Student: The target is elongation factor 1-beta from Nitrososphaerota, possibly a single domain of it: MNILVARMKILPNGPGIKASTFEPLIIDILPDGAKIRQITEEPIAFGLFTVFADVEFEDKPGALDVVEEYVNKLEQVSELETIAVSNTSTGVGE

The starting binder is a nanobody: EVQLVESGGGVVQPGGSLRLSCVASRIIIELDAMAWYRQTPGNQRDWLATIREGGSTTYADSVKGRFTVSRDNAKNTVYLQMNSLRPEDTALYYCRDIDHKYWGQGTLVTVSS

Computed backbone of the complex, before any changes:
Amino acid sequence: MNILVARMKILPNGPGIKASTFEPLIIDILPDGAKIRQITEEPIAFGLFTVFADVEFEDKPGALDVVEEYVNKLEQVSELETIAVSNTSTGVGE
Amino acid sequence: EVQLVESGGGVVQPGGSLRLSCVASRIIIELDAMAWYRQTPGNQRDWLATIREGGSTTYADSVKGRFTVSRDNAKNTVYLQMNSLRPEDTALYYCRDIDHKYWGQGTLVTVSS
């Protein structure tokens, strides 16, 4: 059982776009074998948010790149950065 | 295979309450993330709420504070408690197993004075 969790930092492209905005969008676009572990937000200012999505997926070649590609294609995403990946050697996202 | 059956819809006055149920056939609901959606004519299904295996919940802003999702794993059932209903809540309500992408058939809620 080789499961990784990536914490992805999402910069939305406008005000009012937050974790509850991304939940249904990400549910619909994730590839088979990937799922949302949690999604949270930090308000910045003026109705803007940084959104964090923790996505788990099978540890296989290119899997993170596929997840990033799918999320980055959402029109509500201005920038996407994976800031941590959890496995037995990194301890991220746990 | 899993079948999801919604029930509990009906006609209610504004400000009223309804509780919807989503019963899974004898297959496991307890391990899957489950969600409620609603649909009005001519529109796509709108996500309302998700409940995950550990019991954590997330809500759309339009229903937060008025709707509560819960589950009873012993009965393979997910519930949507709807309070303070408004005419704009009139819709066909669906439950969905979002991990395996199954949909129910829907139950109609009409809120009218």
């Amino acid at each position: 059982m080789n499961i990784l969790v990536a914490r992805m930092k999402i910069l939305p492209n406008g005000p009012g776009i937050k974790a509850s905005t991304f939940e249904p969008l990400i549910i619909d676009i994730l590839p088979d074998g990937a799922k949302i572990r949690q999604i949270t937000e930090e308000p910045i200012a003026f109705g803007l948010f940084t959104v964090f999505a923790d996505v788990e997926f099978e540890d296989k070649p290119g899997a993170l790149d596929v997840v990033e590609e799918y999320v980055n294609k959402l029109e509500q995403v201005s920038e996407l950065e994976t800031i941590a990946v959890s496995n037995t050697s990194t301890g991220v996202g746990e | 295979e899993v079948q999801l059956v919604e029930s509990g819809g009906g006609v209610v006055q504004p400000g009223g309450s309804l509780r919807l149920s989503c019963v899974a056939s004898r297959i496991i609901i307890e391990l899957d993330a489950m969600a409620w959606y609603r649909q009005t004519p001519g529109n796509q299904r709108d996500w309302l709420a998700t409940i995950r295996e550990g019991g954590s919940t997330t809500y759309a802003d339009s229903v937060k504070g008025r709707f509560t999702v819960s589950r009873d794993n012993a009965k393979n059932t997910v519930y949507l408690q709807m309070n303070s209903l408004r005419p704009e809540d009139t819709a066909l309500y669906y439950c969905r197993d979002i991990d395996h992408k199954y949909w129910g058939q829907g139950t109609l809620v009409t809120v009218s004075s």

With residues numbered sequentially along each chain, how does it sit?

Tutor: Every structure and outcome here is computed, with a prediction model's interface score standing in for a lab measurement of binding. The binder's framework W47 lies against the target's helical S20, E23 and P24. In CDR2, T50 hydrogen bonds to E23 and T58 rests against it, while R52 forms a salt bridge with E23 and reaches target strand residue I36, touching it and hydrogen bonding to its backbone. Framework D61 pairs with target K18. In CDR3, R96 pairs with target D28, and I98 leans on target I27.

Student: How does T50->K + I98->Y fare?

Tutor: It ranks far worse than the start, which remains the incumbent. A long, positive lysine replaces the threonine bonded to target E23, and a large ring replaces the isoleucine against target I27. The candidate cannot be placed reliably. Crowding is plausible, but either change could be responsible.

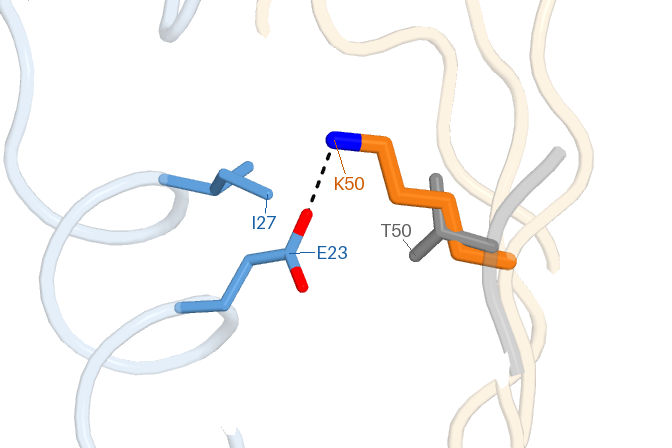
T50->K near target E23 and I27, with the old side chain gray, the new one orange and target residues blue. Dashes in these pictures mark polar contacts in a single prediction; the text follows the consensus of the predictions, so the two can differ.

Student: What about R52->K?

Tutor: That is predicted to be very harmful. Arginine links target E23 to the backbone of I36, and with lysine no dependable arrangement emerges. Since the charge is preserved, the likely loss is arginine's flat end group, which donates hydrogen bonds in several directions.

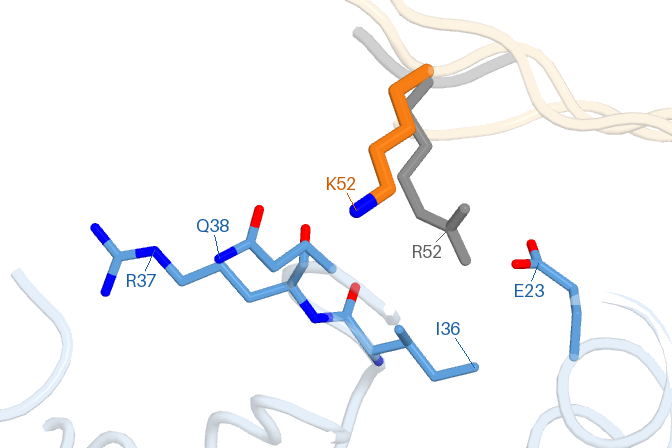
R52->K laid onto the incumbent's pose, with target E23, I36, R37 and Q38.

Student: And E53->D + I98->V?

Tutor: This candidate ranks better and becomes the incumbent. Both side chains lose a carbon. Valine still rests on target I27, and neither acid at binder position 53 has a stable partner. The contacts do not explain the gain or assign it to either change.

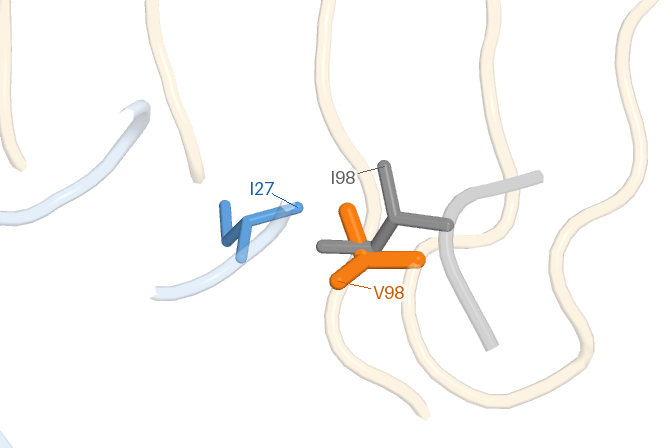
I98->V beside target I27.

Student: What does L31->D do?

Tutor: It is inferior by the score and is dropped. The CDR1 leucine has no lasting contact, and aspartate only grazes target K35. Their charges are opposite, but no salt bridge forms, and the reason for the decline is unclear.

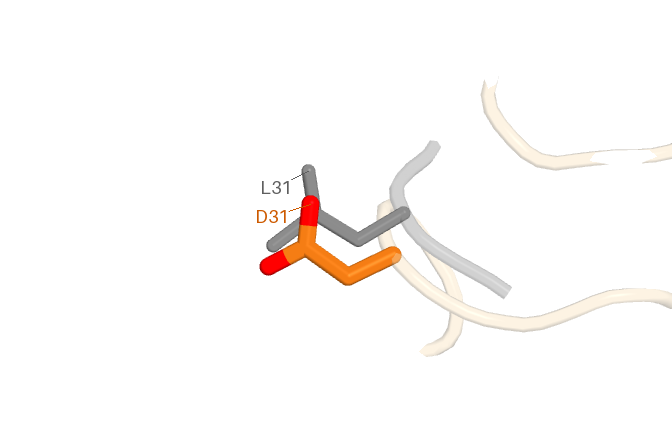
L31->D, with no target residue close enough to draw.

Student: How does R52->H compare?

Tutor: It is predicted to be harmless, ranking about level, so the incumbent keeps arginine. Histidine trades the salt bridge with target E23 for a hydrogen bond, bonds to the I36 backbone, and touches I36 and R37. Binder T50 loses its bond to E23, while the binder's L31 backbone and D53 both engage target K35. These shifts may cancel out. Given the lysine result, a flat, hydrogen-bonding group seems more important here than charge.

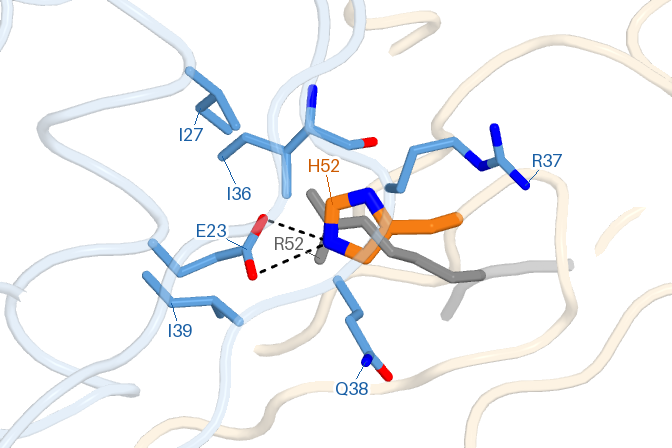
R52->H among target E23, I27 and I36 through I39.

Student: What happens with D99->N?

Tutor: The candidate ranks worse. In the incumbent, CDR3's D99 lies against target K35 and forms a salt bridge with it. Asparagine, similar in size but neutral, stays in contact without the bridge, which suggests that the charge matters.

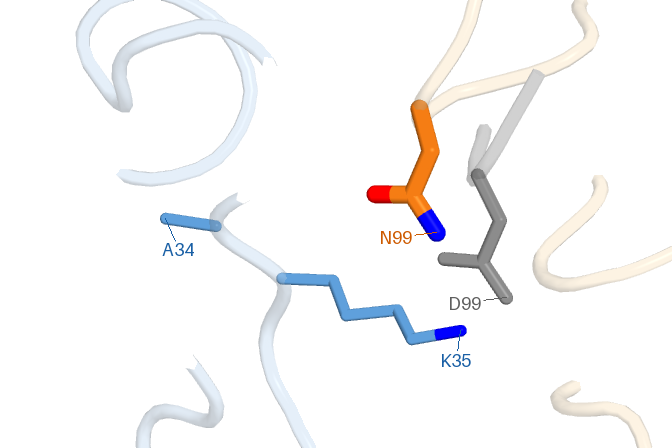
D99->N beside target A34 and K35.

Student: And R96->S + D99->N?

Tutor: Together they rank far worse, and the binder's placement becomes uncertain. The changes remove the charges that pair with target D28 and K35. Because D99->N alone costs less, losing the binder's R96 probably adds damage of its own.

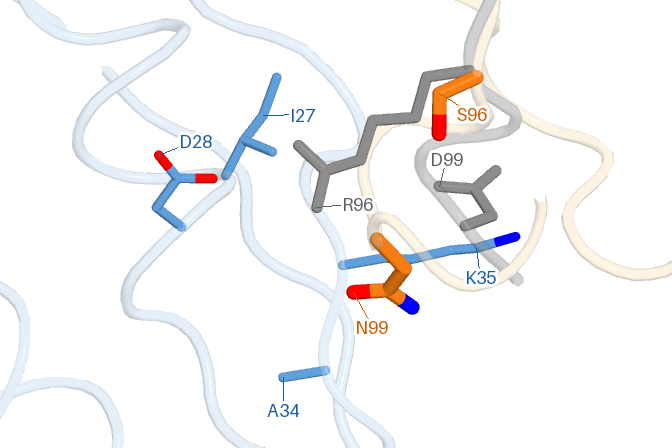
R96->S + D99->N laid onto the incumbent's pose, with target I27, D28, A34 and K35.

Student: How about D99->F?

Tutor: It is far inferior by the score. Phenylalanine cannot form aspartate's salt bridge with target K35, and its bulk may explain why it fares worse than asparagine. There is no trustworthy structure from which to read new contacts.

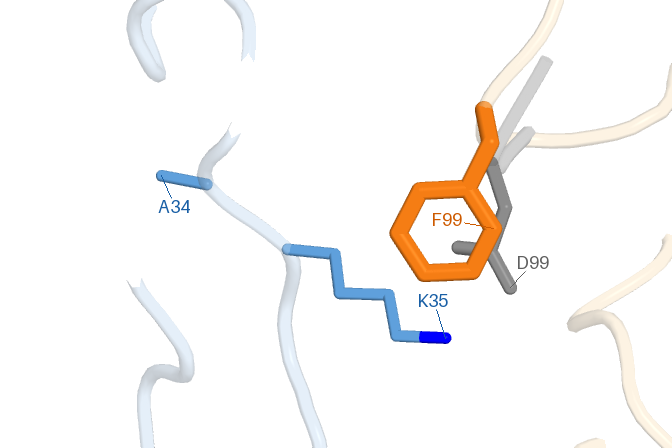
D99->F laid onto the incumbent's pose, near target A34 and K35.

Student: What comes of R52->E + R96->W?

Tutor: The pair is predicted to be very harmful, leaving no convincing complex. Both arginines pair with target acids. Glutamate would face E23 with a like charge, and tryptophan offers D28 bulk without a countercharge. Their separate effects are unknown.

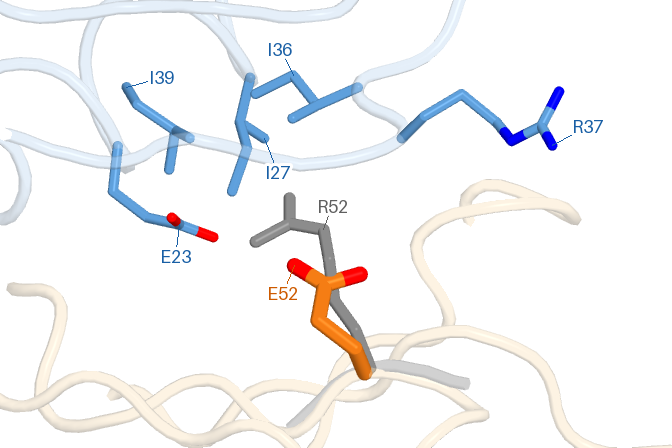
R52->E laid onto the incumbent's pose, with target E23, I27, I36, R37 and I39.

Student: What about A33->N?

Tutor: It is predicted to be helpful and joins the incumbent. The CDR1 alanine has no regular partner, whereas asparagine hydrogen bonds to the backbone of target I36. An amide suits a strand's exposed backbone because it can both donate and accept. The binder also gains a hydrogen bond from its L31 backbone and a salt bridge from D53, both to target K35, so the change may seat its neighbours too.

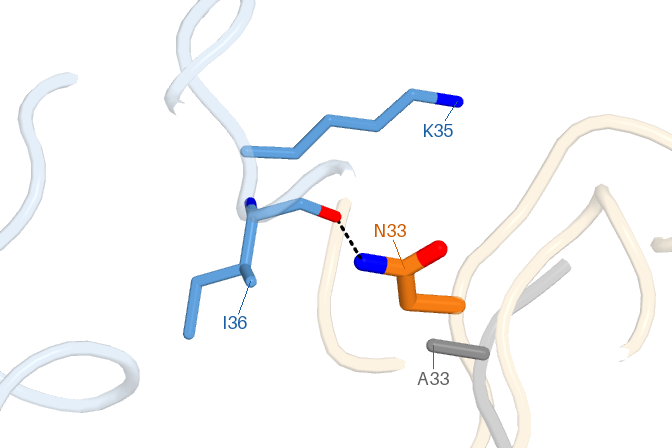
A33->N beside target K35 and I36.

Student: How does N33->S + D53->E rank?

Tutor: Far worse. Serine merely brushes target I36, losing the backbone hydrogen bond, while glutamate preserves the salt bridge to target K35. That points toward serine being too short, though the longer acid could also contribute.

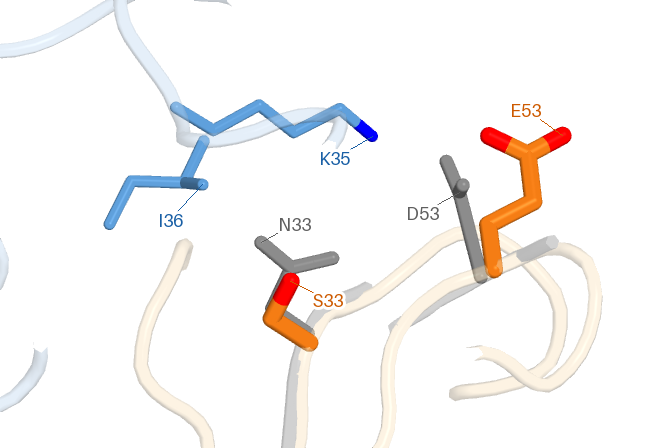
N33->S + D53->E with target K35 and I36.

Student: And R52->S + D53->E?

Tutor: This candidate is much inferior by the score, with no reliable docking. Serine presumably cannot span from target E23 to I36, R37 and Q38 as arginine now does. Whether glutamate would keep aspartate's bridge to target K35 here is unknown, so the blame cannot be divided.

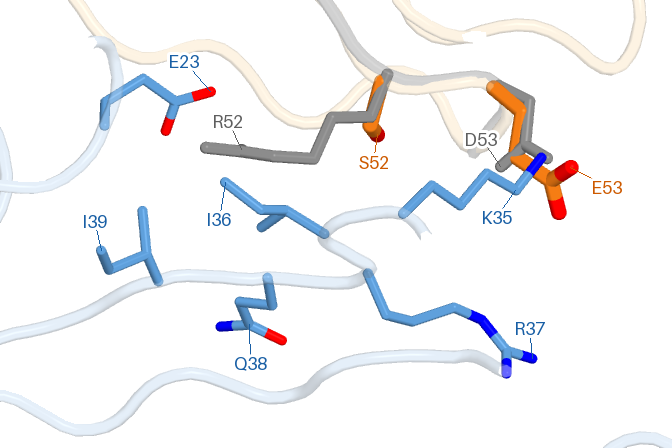
R52->S + D53->E laid onto the incumbent's pose, with target E23 and K35 through I39.

Student: What is the prediction for L31->I + N33->L?

Tutor: It ranks far worse, and its position on the target is unresolved. Leucine resembles asparagine in size, but its side chain cannot hydrogen bond to target I36. Isoleucine branches close to the backbone and might also disturb binder position 31's bond to target K35.

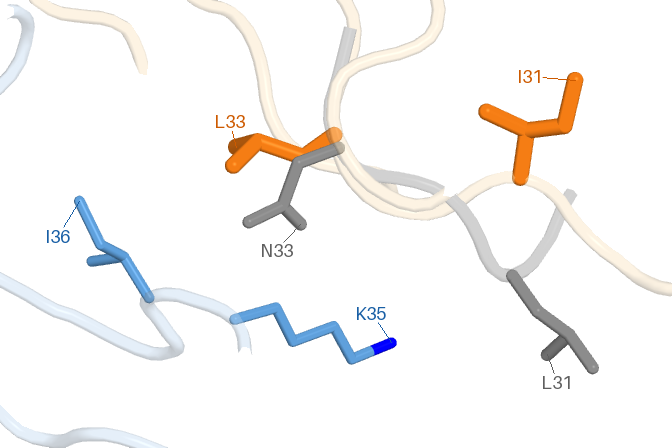
L31->I + N33->L near target K35 and I36.

Student: What does K101->I do?

Tutor: It is predicted to be very harmful, and the binder no longer settles into a credible position. The CDR3 lysine only skims target L30 and D32, so its contacts hardly explain so large a loss. Its positive charge near the acidic D32 may matter.

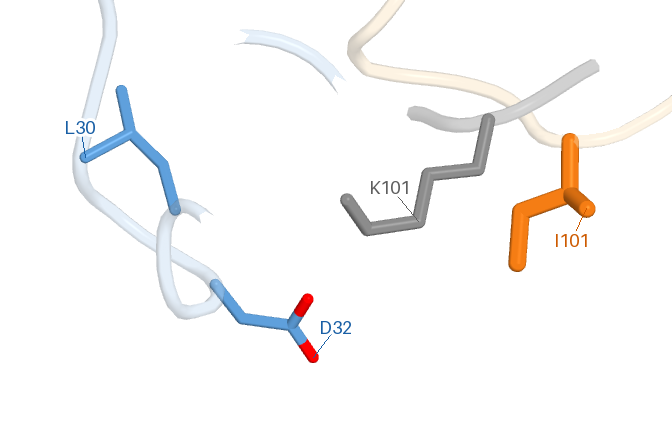
K101->I laid onto the incumbent's pose, with target L30 and D32.

Student: How about I28->T + L31->D?

Tutor: This candidate is superior by the score, and both changes carry forward. Binder position 28 has no stable contact before or after. Position 31 keeps its bond to target K35, which uses the binder's backbone and so needs no particular side chain. Elsewhere, binder K101 gains a salt bridge to target D32. L31->D alone ranks worse in the earlier design lacking N33, so the difference could reflect T28, that new background, or both.

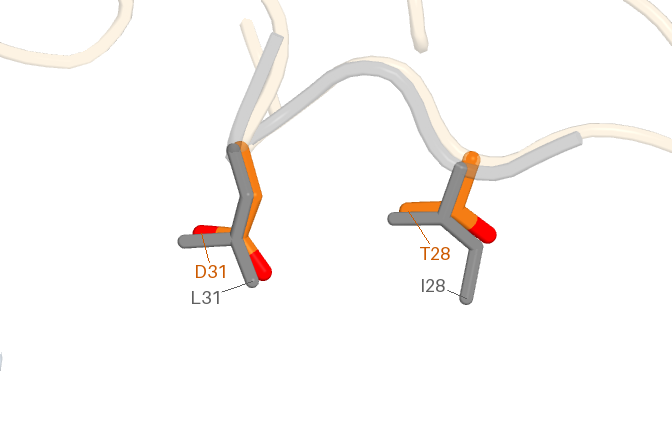
I28->T + L31->D, with no target residue near enough to draw.

Student: And D32->Y + G54->S in the binder?

Tutor: They rank worse. Neither position holds a target contact before or after, but binder K101 exchanges its salt bridge with target D32 for a hydrogen bond to the target's L30 backbone. The effect may therefore be indirect.

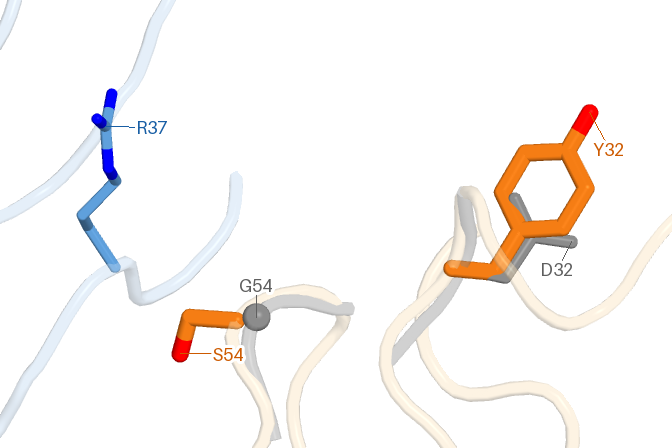
Binder D32->Y + G54->S with target R37.

Student: What happens with E30->S?

Tutor: It is predicted to be harmless, ranking about the same, and the incumbent stays. Neither glutamate nor serine engages the target consistently, which fits a tolerant position in CDR1.

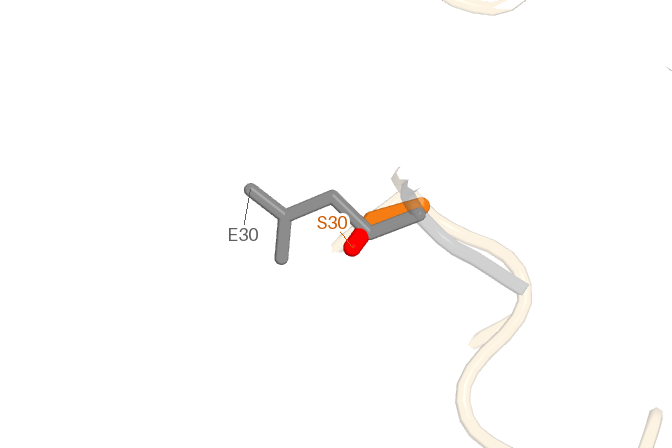
E30->S, with no target residue within drawing range.

Student: And the binder's D32->Y alone?

Tutor: It is inferior by the score, so this change does not need G54->S to do harm. Neither aspartate nor tyrosine keeps a hold on the target, and the contacts leave the loss unexplained.

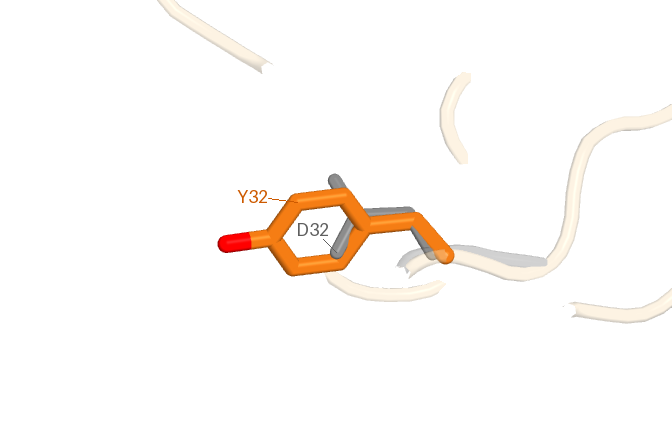
Binder D32->Y, with no target residue close enough to show.

Student: Which design comes out best overall?

Tutor: The incumbent carrying I28->T + L31->D + A33->N + E53->D + I98->V ranks far better than the start, with a confidently predicted interface. Its sequence is: EVQLVESGGGVVQPGGSLRLSCVASRITIEDDNMAWYRQTPGNQRDWLATIRDGGSTTYADSVKGRFTVSRDNAKNTVYLQMNSLRPEDTALYYCRDVDHKYWGQGTLVTVSS

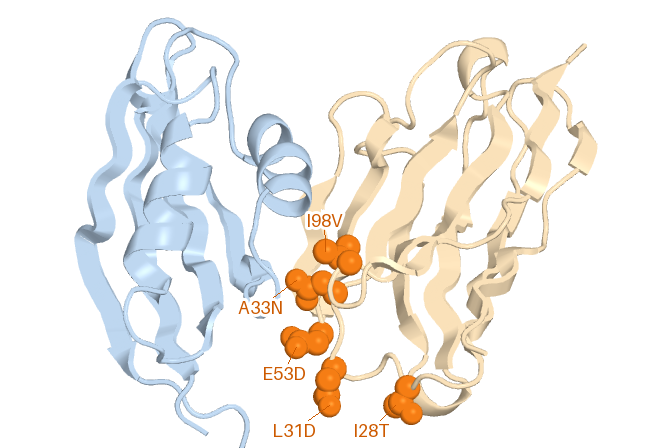
The final complex, with the target pale blue, the binder pale orange and side chains that differ from the start as orange spheres.

Student: So what does this target want from a binder?

Tutor: The predictions favor a largely polar surface with matched charges, spanning the target's helix and strand. Along the helix, binder W47 supplies a broad aromatic face, the hydroxyls of T50 and T58 bond to target E23, and the small hydrophobic V98 meets target I27. Binder D61 pairs with target K18 and bonds to S20. W47, T58 and D61 are never varied, so their importance rests on modelled contacts alone.

Binder position 52 joins target E23 to the strand and favors arginine, with histidine about equal where it is tried. Along that strand, the predictions favor asparagine at binder position 33 for the I36 backbone, and acids at 53 and 99 around target K35. The binder's D31 backbone also bonds to K35, and its S56 to target Q38. Positive side chains at binder positions 96 and 101 answer target D28 and D32.

The predictions disfavor neutralizing those CDR3 charges, treating lysine as a substitute for binder R52, or putting tyrosine at binder position 32. Candidates with serine or leucine at 33, or bulkier residues at 50 and 98, also fare badly, although that evidence comes from paired changes.